The target is the expansin-like EG45 domain-containing protein from Aureobasidium pullulans.

Target sequence: MYTSIALLAASAGLATAATSYKASFTQYGSTDTWGSGNCNVATTACGFYTSPGYSAAVSQNEFGVGTGAGAGPACGTCWKLTASTDSSGNSLSFGAPIVVQVTNLCPAESNPLCAQNGLTGTNQYGANLNFDLCIDSGASAALFGSTGVGLAVGSAEQVDCSSWSGKVVS

Starting minibinder sequence: GLTRLQKLKAELDIVIHPKPYLWVMIDEAEERDRKEGLDYSEEYDRRRRDLNEEYKQKAEDLLRQIREVEAQ

Structure prediction before any mutation:
């Protein structure tokens, strides 16, 4: 048996079972001071939201299409998110890992957090992906806990949506 | 090209998602000053307020325009 067959099989298994990225985490929604409004709405880029259930926008490099193009290939995918540090690299007591469903686009335009060049490129926090957590889904409170920071860094792993609890609403 | 509705929705996405970057930049600048013993909280609160008002006004204008287009 030549080594290329064994390597491809192992790589494929690892890629499908354990694809993990460095990620940054932010939040948007009805209680942010930004005026973003309730993110439990069907006007998301994917055309649906979740209630109950955690949701997030994902950076454009993963979302797969830009603004105005509607749903991308990341819509409806589920991700296990783990926060580890604040934006300066300090370890804090974040919440337990959560699983979110992608409902929305974090566009690259005018937003360096979400403008990574492909999945190997990084934003200024070294993150391959950014997830903008929907506050109204409960995702932000669950992941950030009582840390009080506006940006966290950690990891994101795509998982089967059987790990996600909630109801898709369109 | 894009329809007018598609352009408006695209612009709305650009307005609502940059908050994390711009807001964190303000928080980090304030924290750097505090670590140097400087308390400019009134100036940073003014920056937060101005940022919020500008982006909220943009979002409200875009949502109004979207509703007008969708009513046609």
């Amino acid at each position: 048996m030549y080594t290329s067959i064994a390597l491809l099989a192992a790589s494929a298994g690892l890629a499908t079972a354990a694809t993990s990225y460095k990620a940054s985490f932010t939040q948007y929604g009805s209680t942010d001071t930004w005026g973003s409004g309730n993110c439990n709405v069907a006007t998301t880029a994917c055309g649906f939201y979740t209630s109950p259930g955690y949701s997030a926008a994902v950076s454009q490099n993963e979302f797969g299409v830009g603004t105005g193009a509607g749903a991308g290939p990341a819509c409806g995918t589920c991700w296990k998110l783990t926060a580890s540090t604040d934006s300066s690299g300090n370890s804090l007591s974040f919440g337990a890992p959560i699983v979110v469903q992608v409902t929305n686009l974090c566009p690259a335009e005018s937003n360096p957090l979400c403008a990574q060049n492909g999945l190997t490129g990084t934003n200024q926090y070294g993150a391959n992906l950014n997830f903008d957590l929907c506050i109204d889904s409960g995702a932000s409170a669950a992941l950030f806990g009582s840390t009080g920071v506006g940006l966290a860094v950690g990891s994101a792993e795509q998982v089967d949506c059987s790990s996600w609890s909630g109801k898709v609403v369109s | 090209g894009l329809t007018r509705l598609q352009k408006l929705k695209a612009e709305l996405d650009i307005v609502i998602h940059p908050k994390p970057y711009l807001w964190v930049m303000i928080d980090e600048a304030e924290e750097r000053d505090r670590k140097e013993g400087l308390d400019y909280s009134e100036e940073y609160d003014r920056r937060r307020r101005d940022l919020n008002e500008e982006y909220k006004q943009k979002a409200e204008d875009l949502l109004r325009q979207i509703r007008e287009v969708e009513a046609q």

All structures and binding outcomes described here are computed predictions, not measurements.

## Mutant 1: K19->R/E28->F/Y55->L

In the starting binder, K19 on the first helix rests against target D32 and W34, and Y55 on the second helix also meets W34. Binder E28, on the first helix, hydrogen-bonds to target S87 and Y125.

With K19->R/E28->F/Y55->L introduced, the predicted affinity for the target falls. The mutant cannot be placed reliably, so its contacts are unknown. Phenylalanine cannot make the glutamate's hydrogen bonds, which may matter, but any of the three substitutions could contribute. The starting design remains the best so far.

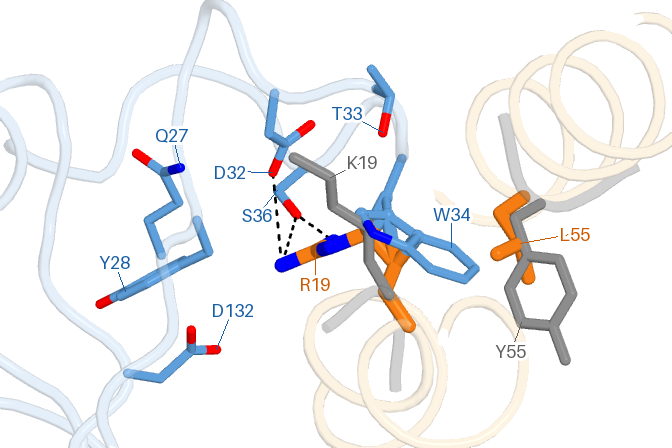
K19->R and Y55->L near target D32, T33 and W34, with old side chains in gray, new ones in orange and target residues in blue. Throughout, dashed lines are the polar contacts of just the one model drawn; only those that persist from model to model count as bonds in the text.

## Mutant 2: A10->L/E28->N/L51->M

Binder A10, on the first helix, lies against target T67, while L51, on the second, touches target W34. Binder E28 is again the partner of target S87 and Y125.

Versus the best design so far, A10->L/E28->N/L51->M is predicted to bind worse, and its position on the target is uncertain. Asparagine can form hydrogen bonds, but it is shorter than glutamate and uncharged, so it may be a poor stand-in. The other two substitutions could also be responsible, and none is kept.

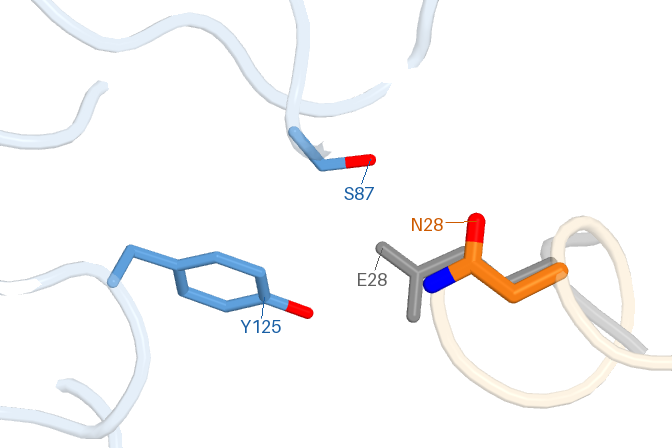
E28->N beside target S87 and Y125, with the mutant overlaid on the earlier design's pose.

## Mutant 3: D13->L

Binder D13, on the first helix, places a charged side chain against the ring of target P107.

The D13->L mutant is predicted to show stronger binding than the best design so far. The leucine keeps the P107 contact and also reaches target T67 and L105, although binder Y21 loses touch with target Q124. Burying a carboxylate without a polar partner is costly, so a hydrocarbon side chain probably suits this largely nonpolar patch better. D13->L is carried forward.

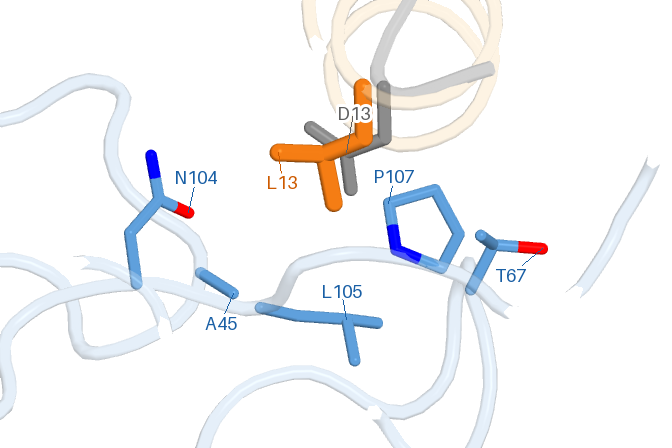
D13->L among target T67, L105 and P107.

## Mutant 4: E28->F

In the design carrying L13, binder E28 hydrogen-bonds to target S87 and Y125 and also lies against that tyrosine.

Against the best design so far, E28->F is predicted to make a far poorer binder, with no dependable placement on the target. This time the substitution stands alone, so the loss belongs to position 28. An aromatic ring might seem a natural neighbor for a tyrosine, but it evidently cannot make up for the glutamate's polar interactions. E28 stays.

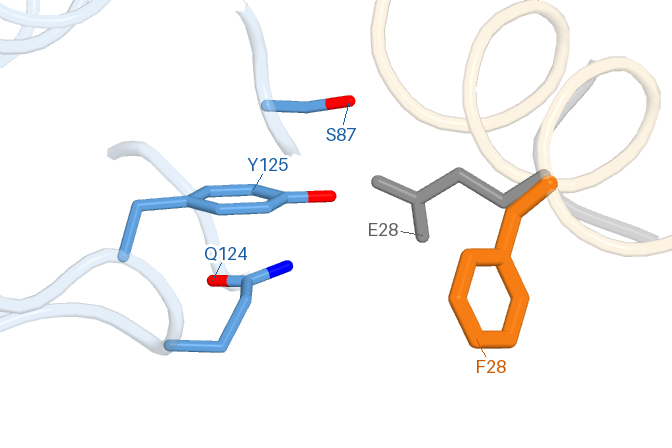
E28->F near target S87, Q124 and Y125.

## Mutant 5: Y21->D

Binder Y21 extends from the first helix onto P112 and L113, in a loop of the target.

The predicted outcome for Y21->D, compared with the best design so far, is a large loss, and no convincing bound arrangement emerges. Proline and leucine offer a nonpolar surface that a broad ring can cover. Aspartate probably fails because it covers much less and brings a charge that this surface cannot satisfy. The tyrosine is retained.

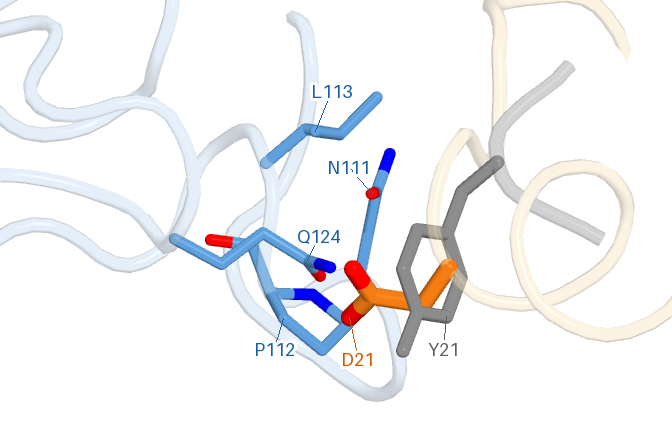
Y21->D near target P112 and L113, with the mutant superimposed on the earlier design's pose.

## Mutant 6: H17->F/A59->T/I66->H

Binder H17, on the first helix, nestles among target Y28, C106, P107 and D132. Its side chain hydrogen-bonds to D132 and the backbone of target L105, while its own backbone bonds to target N111. On the binder's second helix, A59 grazes target G35 and S36, and I66 grazes target T43.

The H17->F/A59->T/I66->H mutant's engagement with the target is expected to fade. F17 fills the same site, adds contacts with target A57 and N104 and keeps the bond to N111, but the hydrogen bonds to L105 and D132 disappear. Binder T59 only brushes G35, and H66 settles against T43. Extra packing probably does not repay the loss of histidine's polar bonds, though the three substitutions cannot be separated. All are dropped.

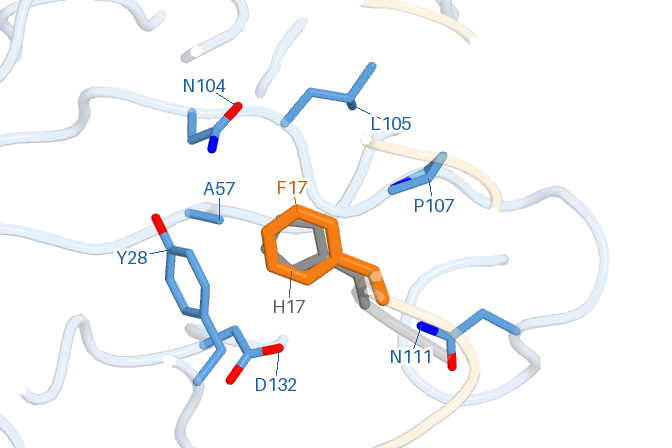
H17->F surrounded by target Y28, A57, N104, L105, P107 and D132.

## Mutant 7: A10->N/I14->R/H17->M

These binder positions run along one face of the first helix. A10 touches target T67, I14 touches T67 and E109, and H17 holds its hydrogen bonds to target L105, N111 and D132.

With A10->N/I14->R/H17->M introduced, the computed affinity drops sharply, and the binder has no trustworthy position. Arginine might have paired with target E109, but there is no evidence that it does. Methionine lacks histidine's ring nitrogens, a plausible cause of the loss, although disturbed packing around T67 could matter too. The mutant is discarded.

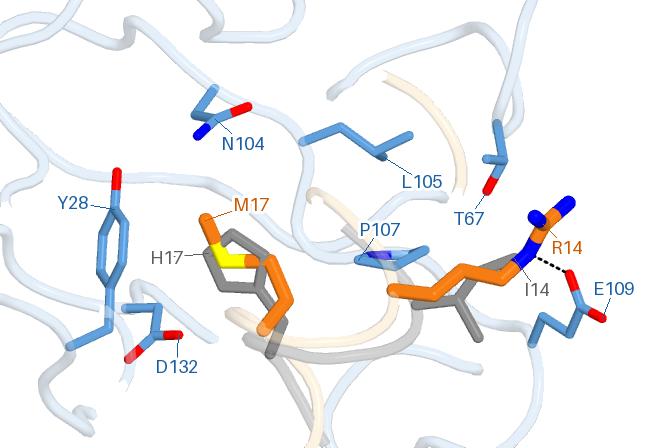
H17->M and I14->R near target Y28, T67, L105, E109 and D132.

## Mutant 8: E28->R

Binder E28 presents a negatively charged hydrogen-bond acceptor to target S87 and Y125.

Versus the best design so far, E28->R is predicted to bind much worse, and how it would sit on the target is unresolved. Arginine is long and polar, but it is positive and donates hydrogen bonds. Taken with the phenylalanine result, this suggests that the site needs an acceptor of the right reach, and that polarity alone is insufficient. The glutamate remains.

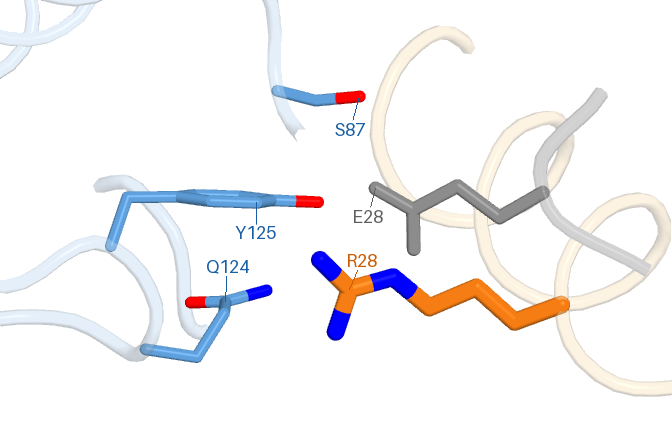
E28->R next to target S87, Q124 and Y125.

## Mutant 9: R4->E/P18->K/E60->Q

Binder P18 sits within the first helix, against target S110 and N111. Neither R4, on that helix, nor E60, on the second, makes lasting contact with the target.

The R4->E/P18->K/E60->Q mutant is expected to show far stronger binding than the best design so far. K18 lies against target S110 and hydrogen-bonds to its backbone, while E4 and Q60 make no lasting target contact. Binder I14 gains contact with target P107. Meanwhile, binder K9 leaves target T43, binder I16 leaves target S36, and binder K19 loses a hydrogen bond to the backbone of target W34.

P18->K is the likeliest contributor, since it adds a hydrogen bond and removes a proline, which tends to distort a helix. It is not tested alone, however, and the charge changes at positions 4 and 60 may also help. All three substitutions join L13 in the best design so far.

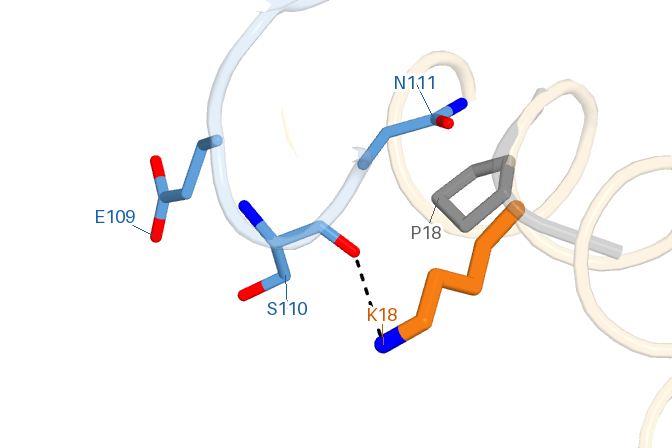
P18->K alongside target E109, S110 and N111.

## Mutant 10: I16->L/H17->R/N52->W

Binder I16 leans on target Y28, and its neighbor H17 still bonds to target L105, N111 and D132. Binder N52, on the second helix, has no consistent target contact in this design.

Against the best design so far, I16->L/H17->R/N52->W is predicted to leave a much poorer binder, whose contacts cannot be assigned. Arginine could in principle pair with D132, but it may not reproduce the compact histidine's hydrogen-bond geometry. That would agree with the other replacements of H17, although the leucine or the bulky tryptophan could share the blame. None is adopted.

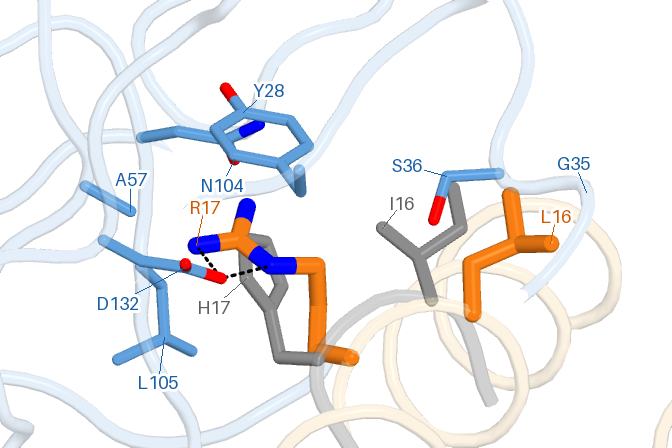
H17->R and I16->L near target Y28, N104, L105 and D132.

## Mutant 11: K56->R

Binder K56 reaches from the second helix to the ring of target W34.

The predicted outcome for K56->R, relative to the best design so far, is a wash. Arginine rests on W34 as lysine does. Both are long, positive side chains that can lie along an aromatic ring, which probably makes them interchangeable here. K56 is kept.

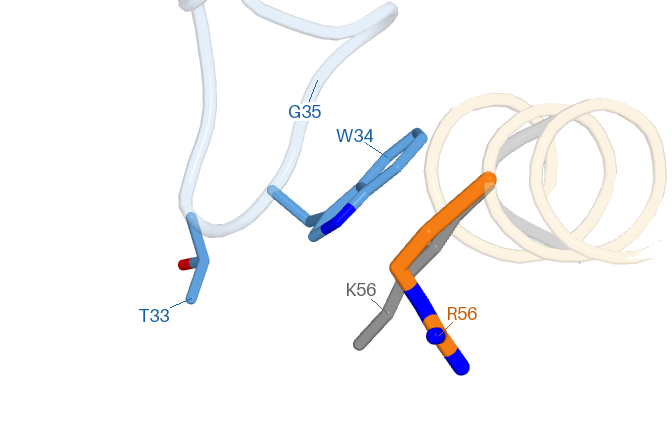
K56->R beside target T33, W34 and G35.

## Mutant 12: M25->Q/Y55->K/K56->R

Binder M25, on the first helix, only skims target Q124 and Y125. On the second helix, Y55 now has no stable target contact, while K56 touches target W34.

The M25->Q/Y55->K/K56->R mutant's predicted engagement with the target weakens. Q25 skims the same residues, K55 moves onto W34, and R56 keeps only a marginal contact with it. Binder I16 also regains target S36. These contacts do not readily explain the loss. Because K56->R alone is neutral, suspicion falls on the other two substitutions or on the combination. The best design so far is unchanged.

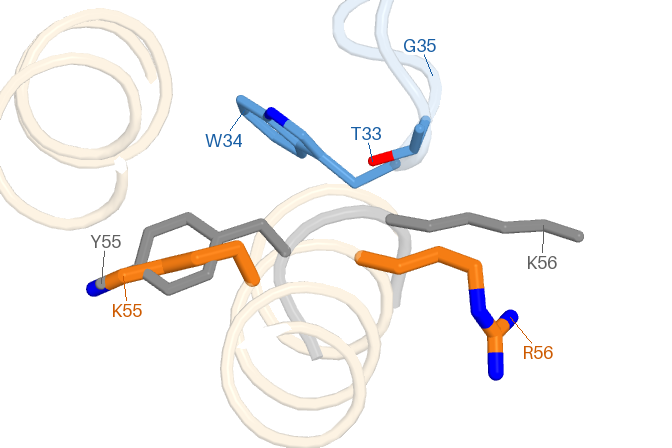
K56->R and Y55->K near target T33, W34 and G35.

## Mutant 13: L2->G/Q6->G/I16->Q

Binder L2, in the N-terminal loop, touches target G68, which Q6 on the first helix just grazes. Binder I16 rests on target Y28.

With L2->G/Q6->G/I16->Q introduced, the predicted affinity holds about steady. G2 loses regular contact, G6 still grazes G68, and Q16 lightly touches target Y28, G37 and N104. The original side chains therefore seem to contribute little, unless their effects offset one another. The substitutions are not carried forward.

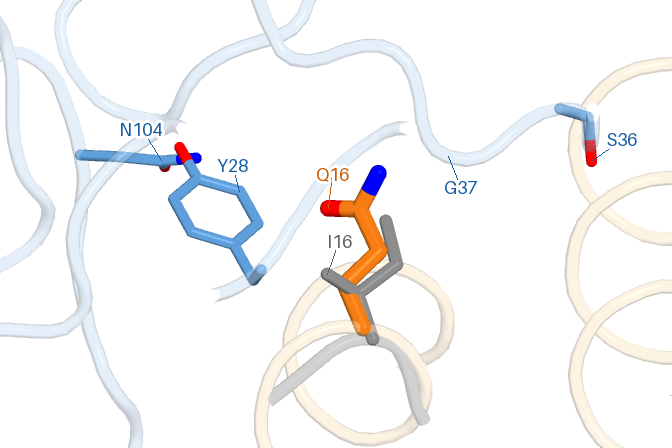
I16->Q near target Y28, S36, G37 and N104.

## Mutant 14: E28->L

Binder E28 both packs against target Y125 and hydrogen-bonds to it and to target S87.

Versus the best design so far, E28->L is expected to bind far worse. Leucine preserves the packing against Y125 but forms none of the glutamate's hydrogen bonds. New bonds from binder E31 to target S88 and from binder Q60 to the backbone of target W34 do not compensate. This supports the inference that the carboxylate is what matters at position 28, and E28 stays.

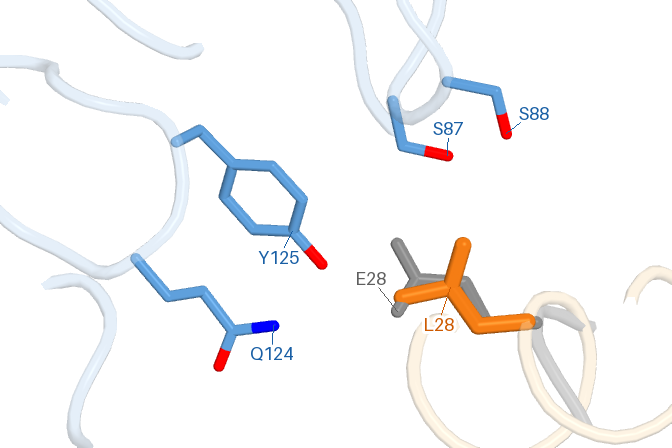
E28->L near target S87, S88, Q124 and Y125.

## Mutant 15: I16->E

Binder I16 sets its branched, nonpolar side chain against target Y28.

The I16->E mutant is predicted to bind on par with the best design so far. The glutamate makes only glancing contacts with target Y28, S36, G37 and N104. As with glutamine, loosening this packing appears to cost little, perhaps because position 16 lies at the rim, where water can reach a polar group. I16 is retained.

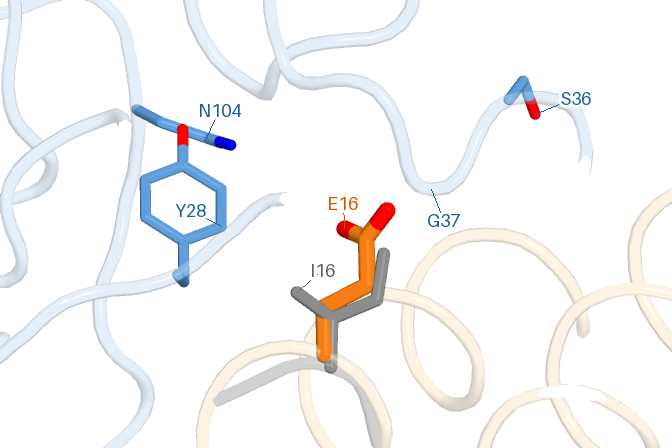
I16->E beside target Y28, S36, G37 and N104.

## The resulting design

The best design overall is mutant 9, which carries R4->E/D13->L/P18->K/E60->Q relative to the start. It is predicted to bind far better than the starting design, with a confidently modelled interface.

Final sequence: GLTELQKLKAELLIVIHKKPYLWVMIDEAEERDRKEGLDYSEEYDRRRRDLNEEYKQKAQDLLRQIREVEAQ

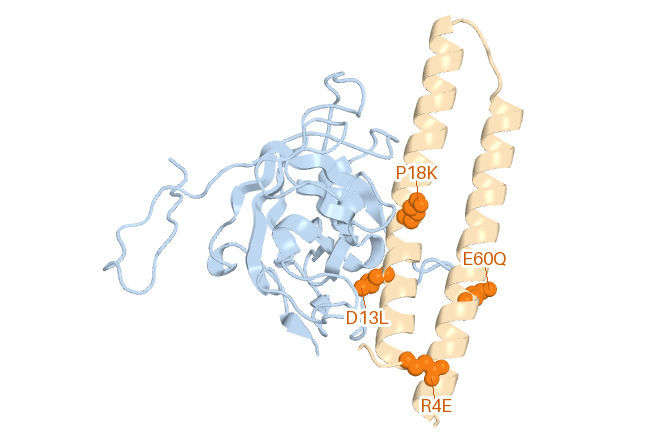
The whole final complex, with the target in pale blue, the binder in pale orange and the side chains that differ from the start as orange spheres.

## What this target wants from a binder

The predictions favor an interface carried mainly by the binder's first helix. The clearest requirement is glutamate at position 28, hydrogen-bonding to target S87 and Y125. Histidine is favored at 17, where it bonds to target D132 and the backbone of L105, although every replacement there came with other substitutions.

Between and beside these polar anchors, the predictions favor nonpolar packing: leucine at binder position 13 on target P107, and tyrosine at 21 over target P112 and L113. Binder A10 on target T67, I14 on P107 and E109, P20 on Q27 and Y28, and V24 on G150 and L151 fill out the surface, though none is tested alone. Lysine at binder position 18, bonding to the backbone of target S110, is favored over proline as part of a set with E4 and Q60.

There is more freedom at the edges. Binder position 16 tolerates polar or acidic side chains, 56 accepts lysine or arginine against target W34, and 2 and 6 appear to matter little. The predictions argue against aspartate at binder positions 13 and 21, against reversing the charge at 28, and against trading the hydrogen bonds of E28, and probably H17, for nonpolar bulk.